# Antibody mutations at a helix and strand site on nuclear transport factor 2

The site on nuclear transport factor 2 from Dictyostelium discoideum posed a mixed chemical problem. Its helices and strands placed acids, lysines and backbone groups beside hydrophobic side chains, and any polar group that a binder covered would need a partner to replace the water it lost.

Target sequence: MQSVDPQVVGVGKQFVEHYYGIFDSNRAGLTQIYQQQTTLTWEGKFLSGADAIVKHIVELPFQQTNRKINSIDCQQTYQPGIMITVTGTLIIDGEAKNQLKFVQVFNLASNNGSFLLINDFFRLVLD

Starting antibody Fv (VH and VL): VH: EVQLVQSGAEVKKPGESLKISCKASGYSFTSYWINWVRQMPGKGLEWMGRIYPGDSDTNYAGKFKDQVTISADKSISTAYLQWSSLKASDTAMYYCARHYTDSSGYFDYWGQGTLVTVSS VL: DIQMTQSPSSLSASVGDRVTITCRASQDIRNYLNWYQQKPGKAPKLLIYDASYLETGVPSRFSGSGSGTDFTFTISSLQPEDIATYYCQQYKNLPYTFGQGTKVEIK

Computed backbone of the complex, before any changes:
């Protein structure tokens, strides 16, 4: 039977929970996750390095976010590492009717028994 | 670390109102669904409903809709289950449980339960 | 609503026995099924999620399988501490629904 290694799925889901926990509570805390070598494409804008990435995220024009996750898909990569695709609905400033569909892709590289965020893609999904 | 601490046992008469609580700690309260699950004496588990404190979105199982009210207070990280008029058939153990905002729907942390006894 | 039917309602087995519990959904729920253990006087505890994945810290003697409408939960070698009631739960659709439970006892 073909399936993704449960350990890969567990690590990926744990990363997503951790990342959005910080993003949705205190975005400045994302300095713990983004590295010097990390790149982010946010709605088509390319950003390189933790300082530029975190500055961009902190300066987004809203005070609070929450999200409802629709799916989390994880696969092992040949790097090696874990690729994670997240789809869901972003809720801005606690407004139940202002829901924005999004997709985000995380690429984690294996590094000495842990994982580092290397690539990040964020897109709003228009209907 | 993650904890859901429920209010203490209640002994009530039919017709009385009641509001029981589930206080969360150790995680971002507004990022997880809080679910309420009923267990009647000697019986199985019944999902009653849930609330997403991030936007107050609520869902009820059909049999509990209009019988109870689920609410949350973000400022004190507390969810509530409330009856306006208790019935003897409401005698049960009530659990709160969380699941992450994804669609997994699995309850990884549960409160200790609140026993509600409704008798004349 | 999706109805979940567990079989058997109760069973008695000896320590070391292989125990099998089945859960049938009234419609296709793919793999959106979880298993819980509830010991007397305690809150339920998640054992298996998404039909077949063990929750962290759960002993490997517990396993799950199935997809669609028919699911199986297995204890490969029953231990005394496994005396409990076991519940399946679907999350494919709201309302979330549980099976009626299977009580496992040592004979």

All structures and binding outcomes came from computed models of the complex, and none was measured. Antibody residues carry H: or L: for the heavy or light chain and are numbered sequentially along each, while target residues have no prefix. Each mutant was built on, and compared with, the best design so far, called the baseline.

1. H:p.Tyr52Gln replaced a CDR-H2 ring that lay against Lys68 and hydrogen-bonded to the Arg67 backbone. Predicted binding was weaker, and the baseline stayed. No reliable pose emerged, but flexible glutamine probably could not reproduce the ring's combination of packing and hydrogen bonding.

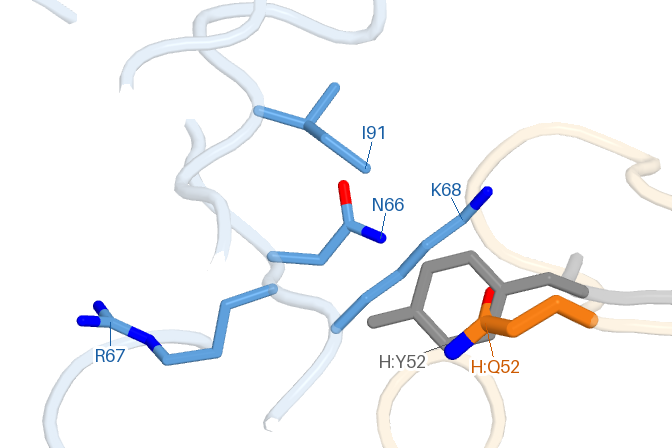
H:p.Tyr52Gln, with the old side chain in gray, the new one in orange, and target residues Asn66, Arg67, Lys68 and Ile91 in blue. In every panel, a dashed line is a polar contact in that particular model; only those that persist from model to model count as bonds in the text.

2. H:p.Thr101Asp changed a CDR-H3 residue that touched Ile69 and hydrogen-bonded to its backbone. The mutant was predicted to bind far more tightly and became the baseline. Aspartate rested against Ile69 and Ile72, while H:Ser31, H:Tyr52 and H:Asp55 gained contacts with Asn66, Ile91 and Gln99, respectively. An acid is an unlikely partner for isoleucines, so the benefit may have come from better seating of several loops.

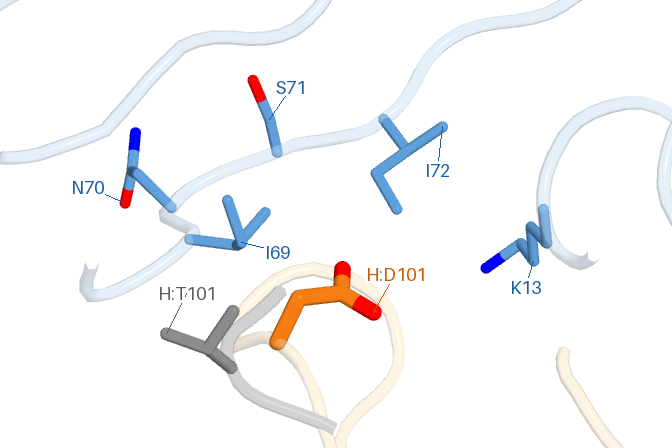
H:p.Thr101Asp near Lys13, Ile69 and Ile72, with the old binder laid onto the new pose.

3. H:p.Asp102Glu and H:p.Tyr106Trp enlarged two CDR-H3 residues. The aspartate had shared a backbone-to-backbone hydrogen bond with Ile69, and the tyrosine had grazed Lys13. Predicted binding was much weaker, and both mutations were dropped. The pose was uncertain, though either larger residue might have disturbed the loop.

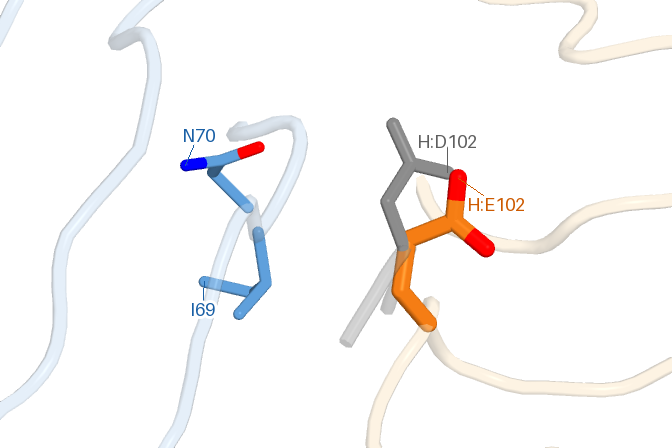
H:p.Asp102Glu beside Ile69 and Asn70.

4. H:p.Ser28Arg and H:p.Ser31Asn altered CDR-H1, where H:Ser28 had no lasting contact and H:Ser31 hydrogen-bonded to Asn66. The mutant was expected to be a slightly stronger binder and was carried forward. Arginine reached the backbones of Asp24 and Thr65, and asparagine bonded to Asp24, Asn66 and the Arg67 backbone. The added hydrogen bonds plausibly helped, but neither mutation could be credited alone.

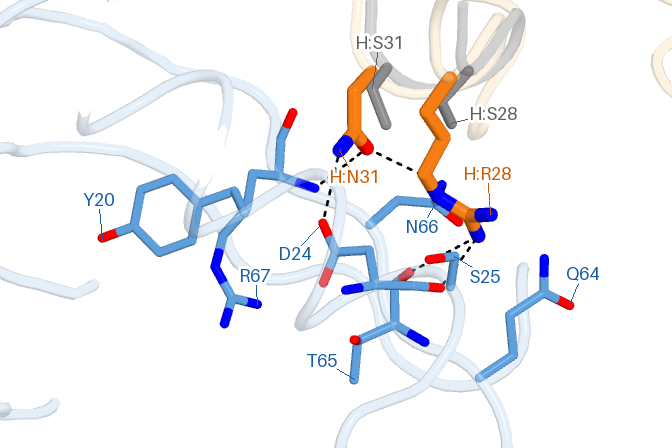
H:p.Ser28Arg and H:p.Ser31Asn with Asp24, Thr65, Asn66 and Arg67.

5. H:p.Arg28Val removed the arginine contacting Asp24 and Thr65, and H:p.Asp57Trp removed a CDR-H2 acid salt-bridged to Lys68. The mutant was predicted to bind far more weakly and was discarded. It could not be placed reliably, perhaps because two polar anchors had given way to hydrophobic residues.

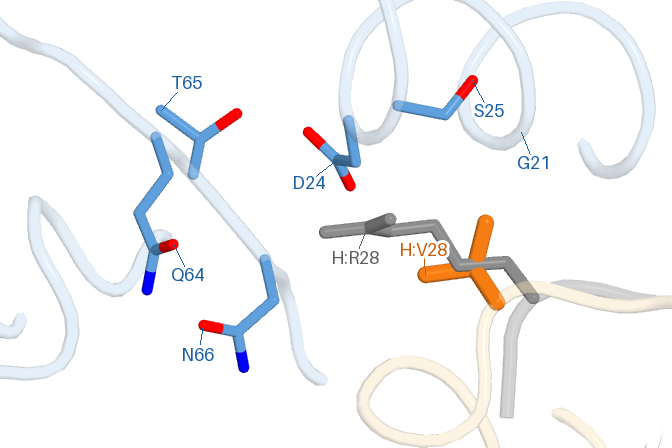
H:p.Arg28Val near Asp24, Ser25 and Thr65.

6. H:p.Tyr100Ser and H:p.Asp101Tyr moved a ring one step along CDR-H3. Both old residues had touched Ile69 and Ile72, and the tyrosine also met Glu17. Predicted binding was weaker, so the baseline held. H:Tyr101 took over those three partners, but H:Ser100 made no stable contact, and the shifted pose lost packing by H:Tyr32 and H:Trp33. The ring's exact position seemed to matter.

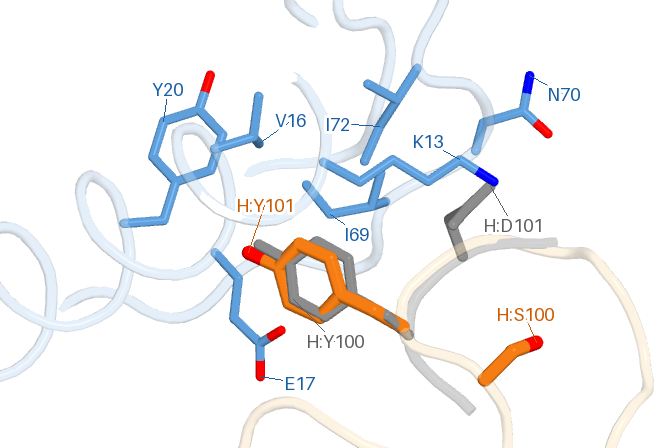
H:p.Tyr100Ser and H:p.Asp101Tyr with Glu17, Ile69 and Ile72.

7. H:p.Ser104Thr added a methyl group to a CDR-H3 serine that hydrogen-bonded to Lys13. Predicted binding was essentially unchanged, and serine stayed. Threonine only brushed Lys13. A new salt bridge from H:Asp101 to that lysine may have offset hydrogen bonds lost here and elsewhere.

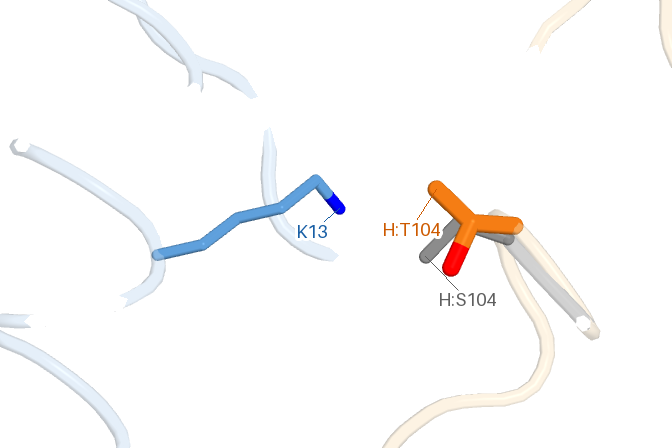
H:p.Ser104Thr beside Lys13.

8. H:p.Asn31Ser reverted the asparagine bonded to Asp24, Asn66 and Arg67, while H:p.Ser104Trp replaced the serine bonded to Lys13. The mutant was predicted to bind more tightly and became the baseline. Tryptophan hydrogen-bonded to the Lys13 backbone and lay across Lys13, Val16, Glu17, Ile69 and Ile72, whereas H:Ser31 made only glancing contacts. An indole bridging helix and strand was a plausible source of the gain, although it was not tested alone.

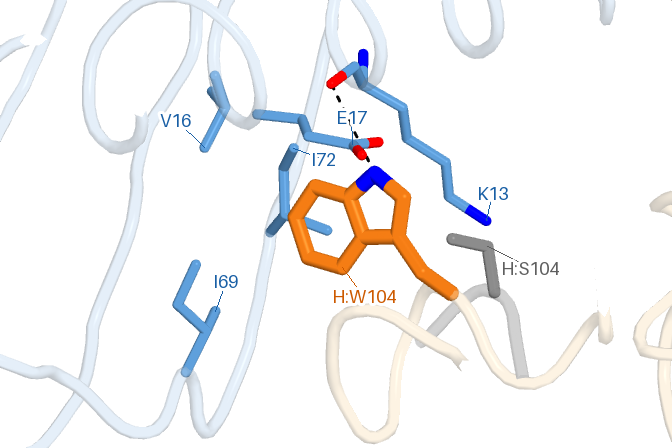
H:p.Ser104Trp among Lys13, Val16, Glu17, Ile69 and Ile72, with the old binder laid onto the new pose.

9. H:p.Arg28Tyr replaced the arginine that rested on Asp24 and Ser25 and bonded to the Asp24 and Thr65 backbones. The mutant was expected to be a weaker binder, and arginine was retained. Tyrosine kept only the Ser25 contact, probably because one hydroxyl could not match the several hydrogen-bond donors of a guanidinium group.

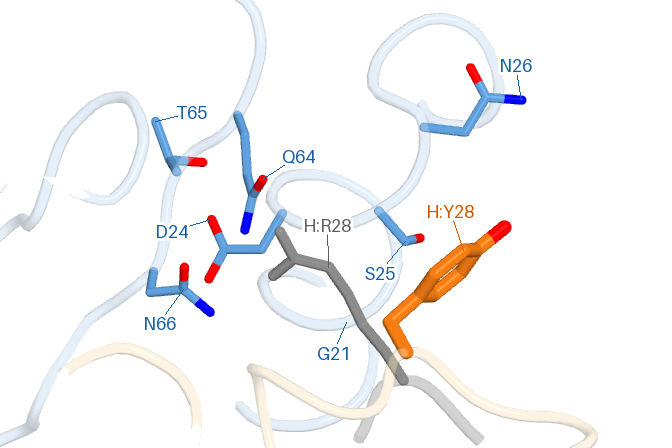
H:p.Arg28Tyr near Asp24, Ser25 and Thr65.

10. H:p.Ser31His changed the serine skimming Asp24 and Asn66, and L:p.Tyr53Asn changed a CDR-L2 ring lying on Gln7 and Gly10. Predicted binding was much weaker, and the pair was dropped. Without a dependable pose, the contacts could not show which mutation was responsible.

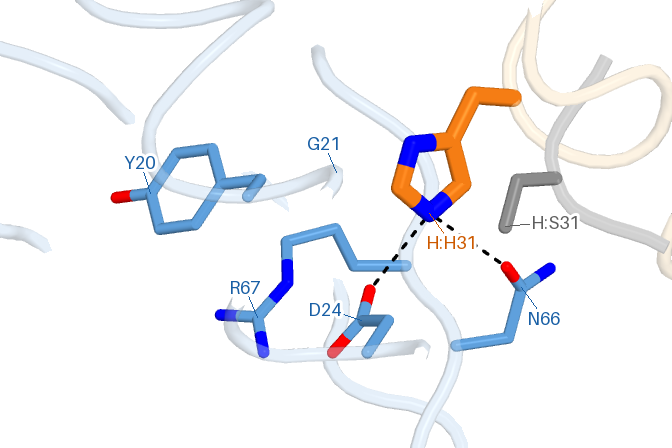
H:p.Ser31His with Tyr20, Asp24 and Asn66.

11. H:p.Ser31Tyr replaced only that serine at the edge of Asp24 and Asn66. The mutant was predicted to bind far more weakly, leaving the baseline in place. No convincing complex formed in the model, which suggested too little room for a large ring here.

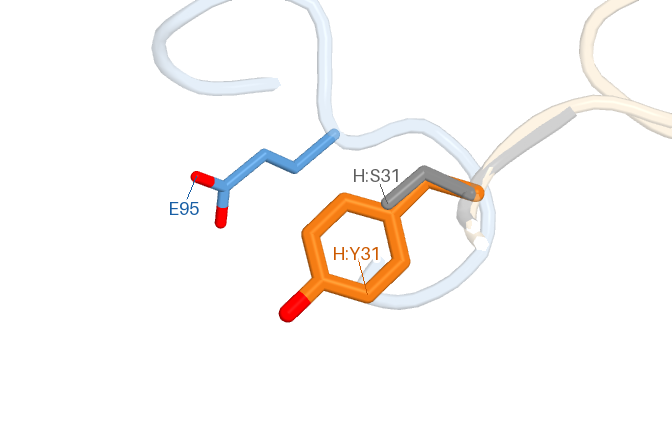
H:p.Ser31Tyr and Glu95, with the old binder laid onto the new pose.

12. H:p.Arg50Ile, H:p.Gly54Asn and H:p.Trp104Ser came together. In CDR-H2, the arginine had no persistent contact and the glycine grazed Asn66 and Gly94, while the CDR-H3 tryptophan spanned helix and strand. The mutant was expected to be a much weaker binder and was set aside. Its pose was unresolved. Losing the indole was a likely cost, but the other mutations could also have distorted CDR-H2.

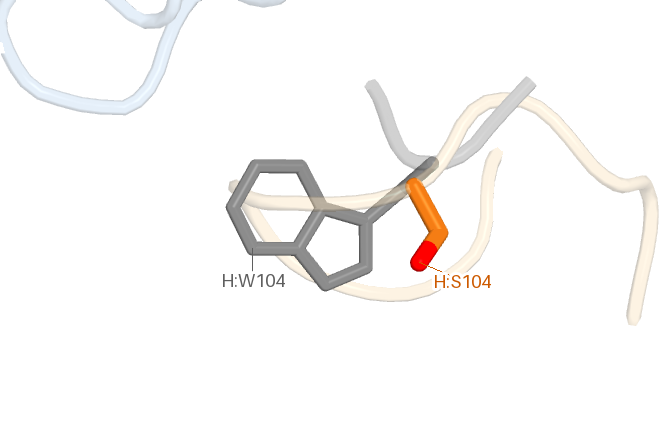
H:p.Trp104Ser, with the old binder laid onto the new pose and no target residues drawn.

13. L:p.Tyr53Asn, now alone, replaced the ring on Gln7 and Gly10. Predicted binding was stronger, and the mutation joined the baseline. Asparagine sat against Pro6 and hydrogen-bonded to its backbone, so a compact amide apparently suited this end of the helix. The result also pointed to H:His31 as the likely problem in mutant 10.

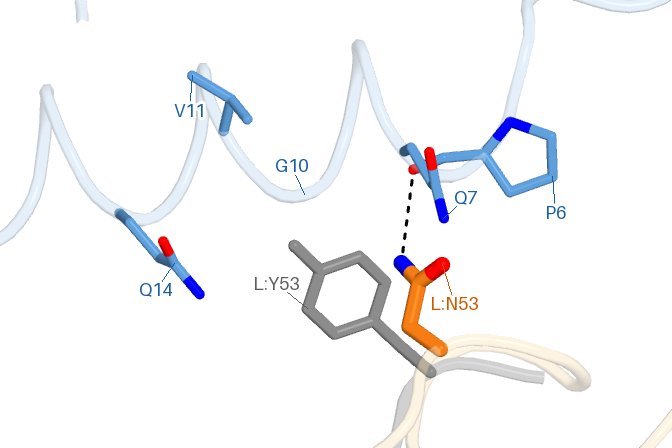
L:p.Tyr53Asn near Pro6, Gln7 and Gly10.

14. H:p.Ser31Asn and H:p.Asp102Glu lengthened the serine that brushed Asp24 and Asn66 and an aspartate that by then had no stable contact. The mutant was predicted to bind more weakly and was not kept. H:Asn31 and H:Thr30 gained hydrogen bonds to Asn66 as H:Tyr52 lost its own, and H:Glu102 just reached Ile69. The exchange of partners around Asn66 may have been unfavorable.

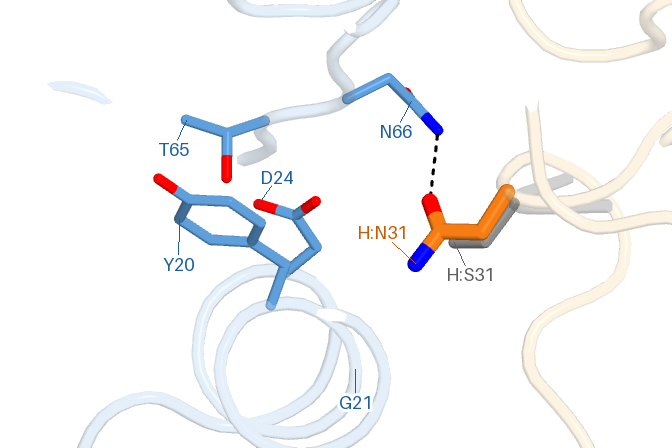
H:p.Ser31Asn with Tyr20, Asp24 and Asn66.

15. H:p.Asp102Glu alone extended the same unengaged aspartate. Predicted binding was about the same, and the baseline stood. Glutamate merely grazed Ile69, which probably added little. This implicated H:Asn31 in mutant 14 and, less securely because the baseline had changed, H:Trp106 in mutant 3.

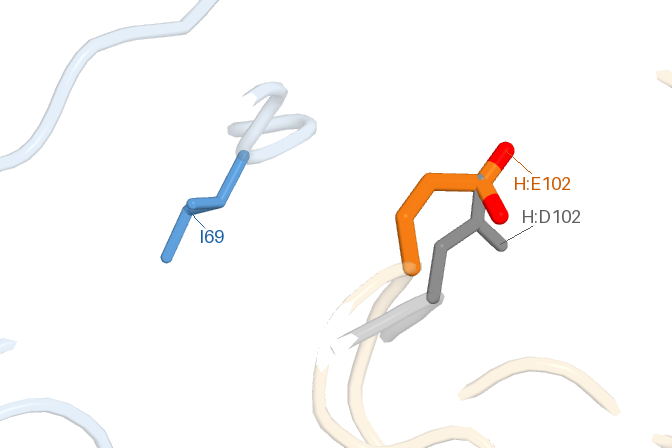
H:p.Asp102Glu beside Ile69.

16. L:p.Asp50Glu, L:p.Asn53Tyr and L:p.Glu55Gln altered CDR-L2, where the old residues had, respectively, a salt bridge to Lys13, contacts with Pro6 and no regular partner. Predicted binding was far weaker, and none was retained. L:Glu50 kept the salt bridge and L:Tyr53 reached Val4, Pro6 and Val9, but H:Asp101 lost its Lys68 packing and Ile69 backbone bond. Extra light-chain bulk may have unsettled the heavy-chain contacts.

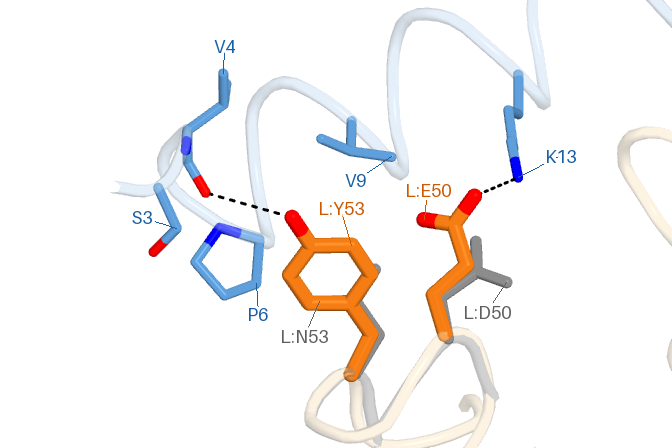
L:p.Asn53Tyr and L:p.Asp50Glu near Val4, Pro6, Val9 and Lys13, with the old binder laid onto the new pose.

17. H:p.Asp55Gln replaced a CDR-H2 acid salt-bridged to Lys68. The mutant was expected to be a far weaker binder and was rejected. No trustworthy pose was found, but the longer, neutral amide presumably could not stand in for the charge pair, even with H:Asp57 still present.

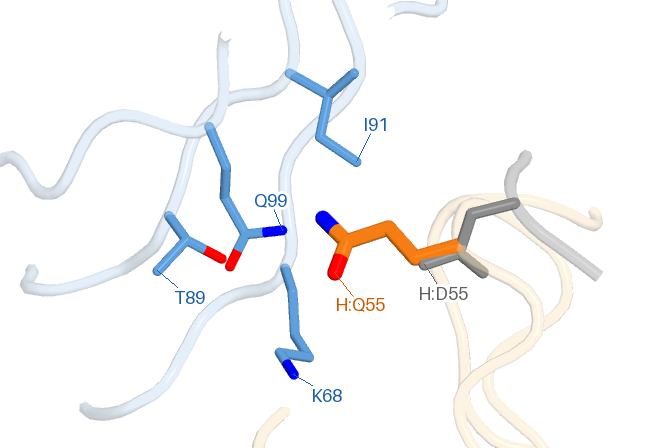
H:p.Asp55Gln with Lys68, Ile91 and Gln99.

18. H:p.Ser31Asn, H:p.Asp102Glu and L:p.Asn53Tyr changed the serine near Asp24 and Asn66, the unengaged aspartate and the asparagine on Pro6. The mutant was predicted to bind much more weakly and was dropped. L:Tyr53 spread over Ser3, Val4, Pro6 and Val9, H:Glu102 bonded backbone to backbone with Ile69, and H:Asn31 made only faint contacts. The pose shifted, breaking the bonds from H:Arg28 to Thr65 and H:Tyr52 to Asn66. Comparison with mutant 14 suggested that the tyrosine deepened the loss despite its broad contacts.

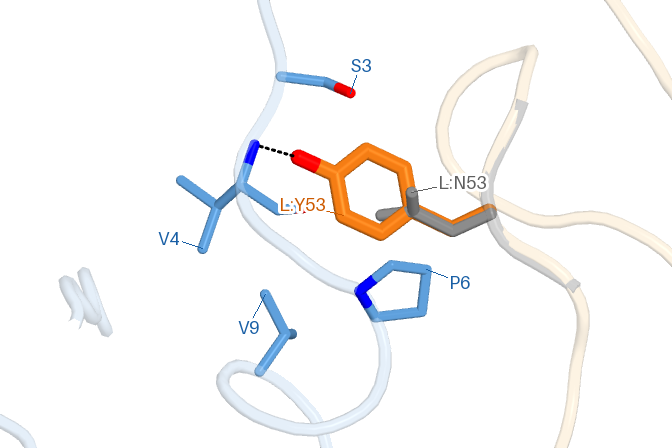
L:p.Asn53Tyr near Ser3, Val4, Pro6 and Val9, with the old binder laid onto the new pose.

The best design overall was mutant 13, which carried H:p.Ser28Arg, H:p.Thr101Asp, H:p.Ser104Trp and L:p.Tyr53Asn. Its interface was modelled with confidence, and it was predicted to bind far more tightly than the starting antibody.

Final sequence: VH: EVQLVQSGAEVKKPGESLKISCKASGYRFTSYWINWVRQMPGKGLEWMGRIYPGDSDTNYAGKFKDQVTISADKSISTAYLQWSSLKASDTAMYYCARHYDDSWGYFDYWGQGTLVTVSS VL: DIQMTQSPSSLSASVGDRVTITCRASQDIRNYLNWYQQKPGKAPKLLIYDASNLETGVPSRFSGSGSGTDFTFTISSLQPEDIATYYCQQYKNLPYTFGQGTKVEIK

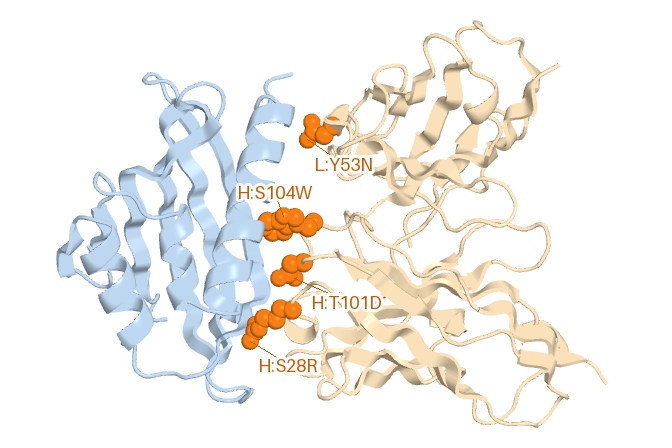
The whole final complex, with the target in pale blue, the binder in pale orange and side chains that differ from the start as orange spheres.

The predictions favored a binder that joined helix and strand through CDR-H3, with aromatic rings at H:100 and H:104 over Glu17 and Ile69, and aspartate at H:101 against the Ile69 backbone. Around this core, they favored acids facing the lysines (H:Asp55 and H:Asp57 at Lys68, L:Asp50 at Lys13), although only H:Asp55 was tested alone. Target backbone groups were best served by arginine at H:28, tyrosine at H:52 and asparagine at L:53. On the later baselines, the predictions disfavored residues larger than serine at H:31 and a return to tyrosine at L:53. They also went against neutralizing H:Asp55 or moving the H:100 ring, and added contacts did not by themselves ensure stronger predicted binding.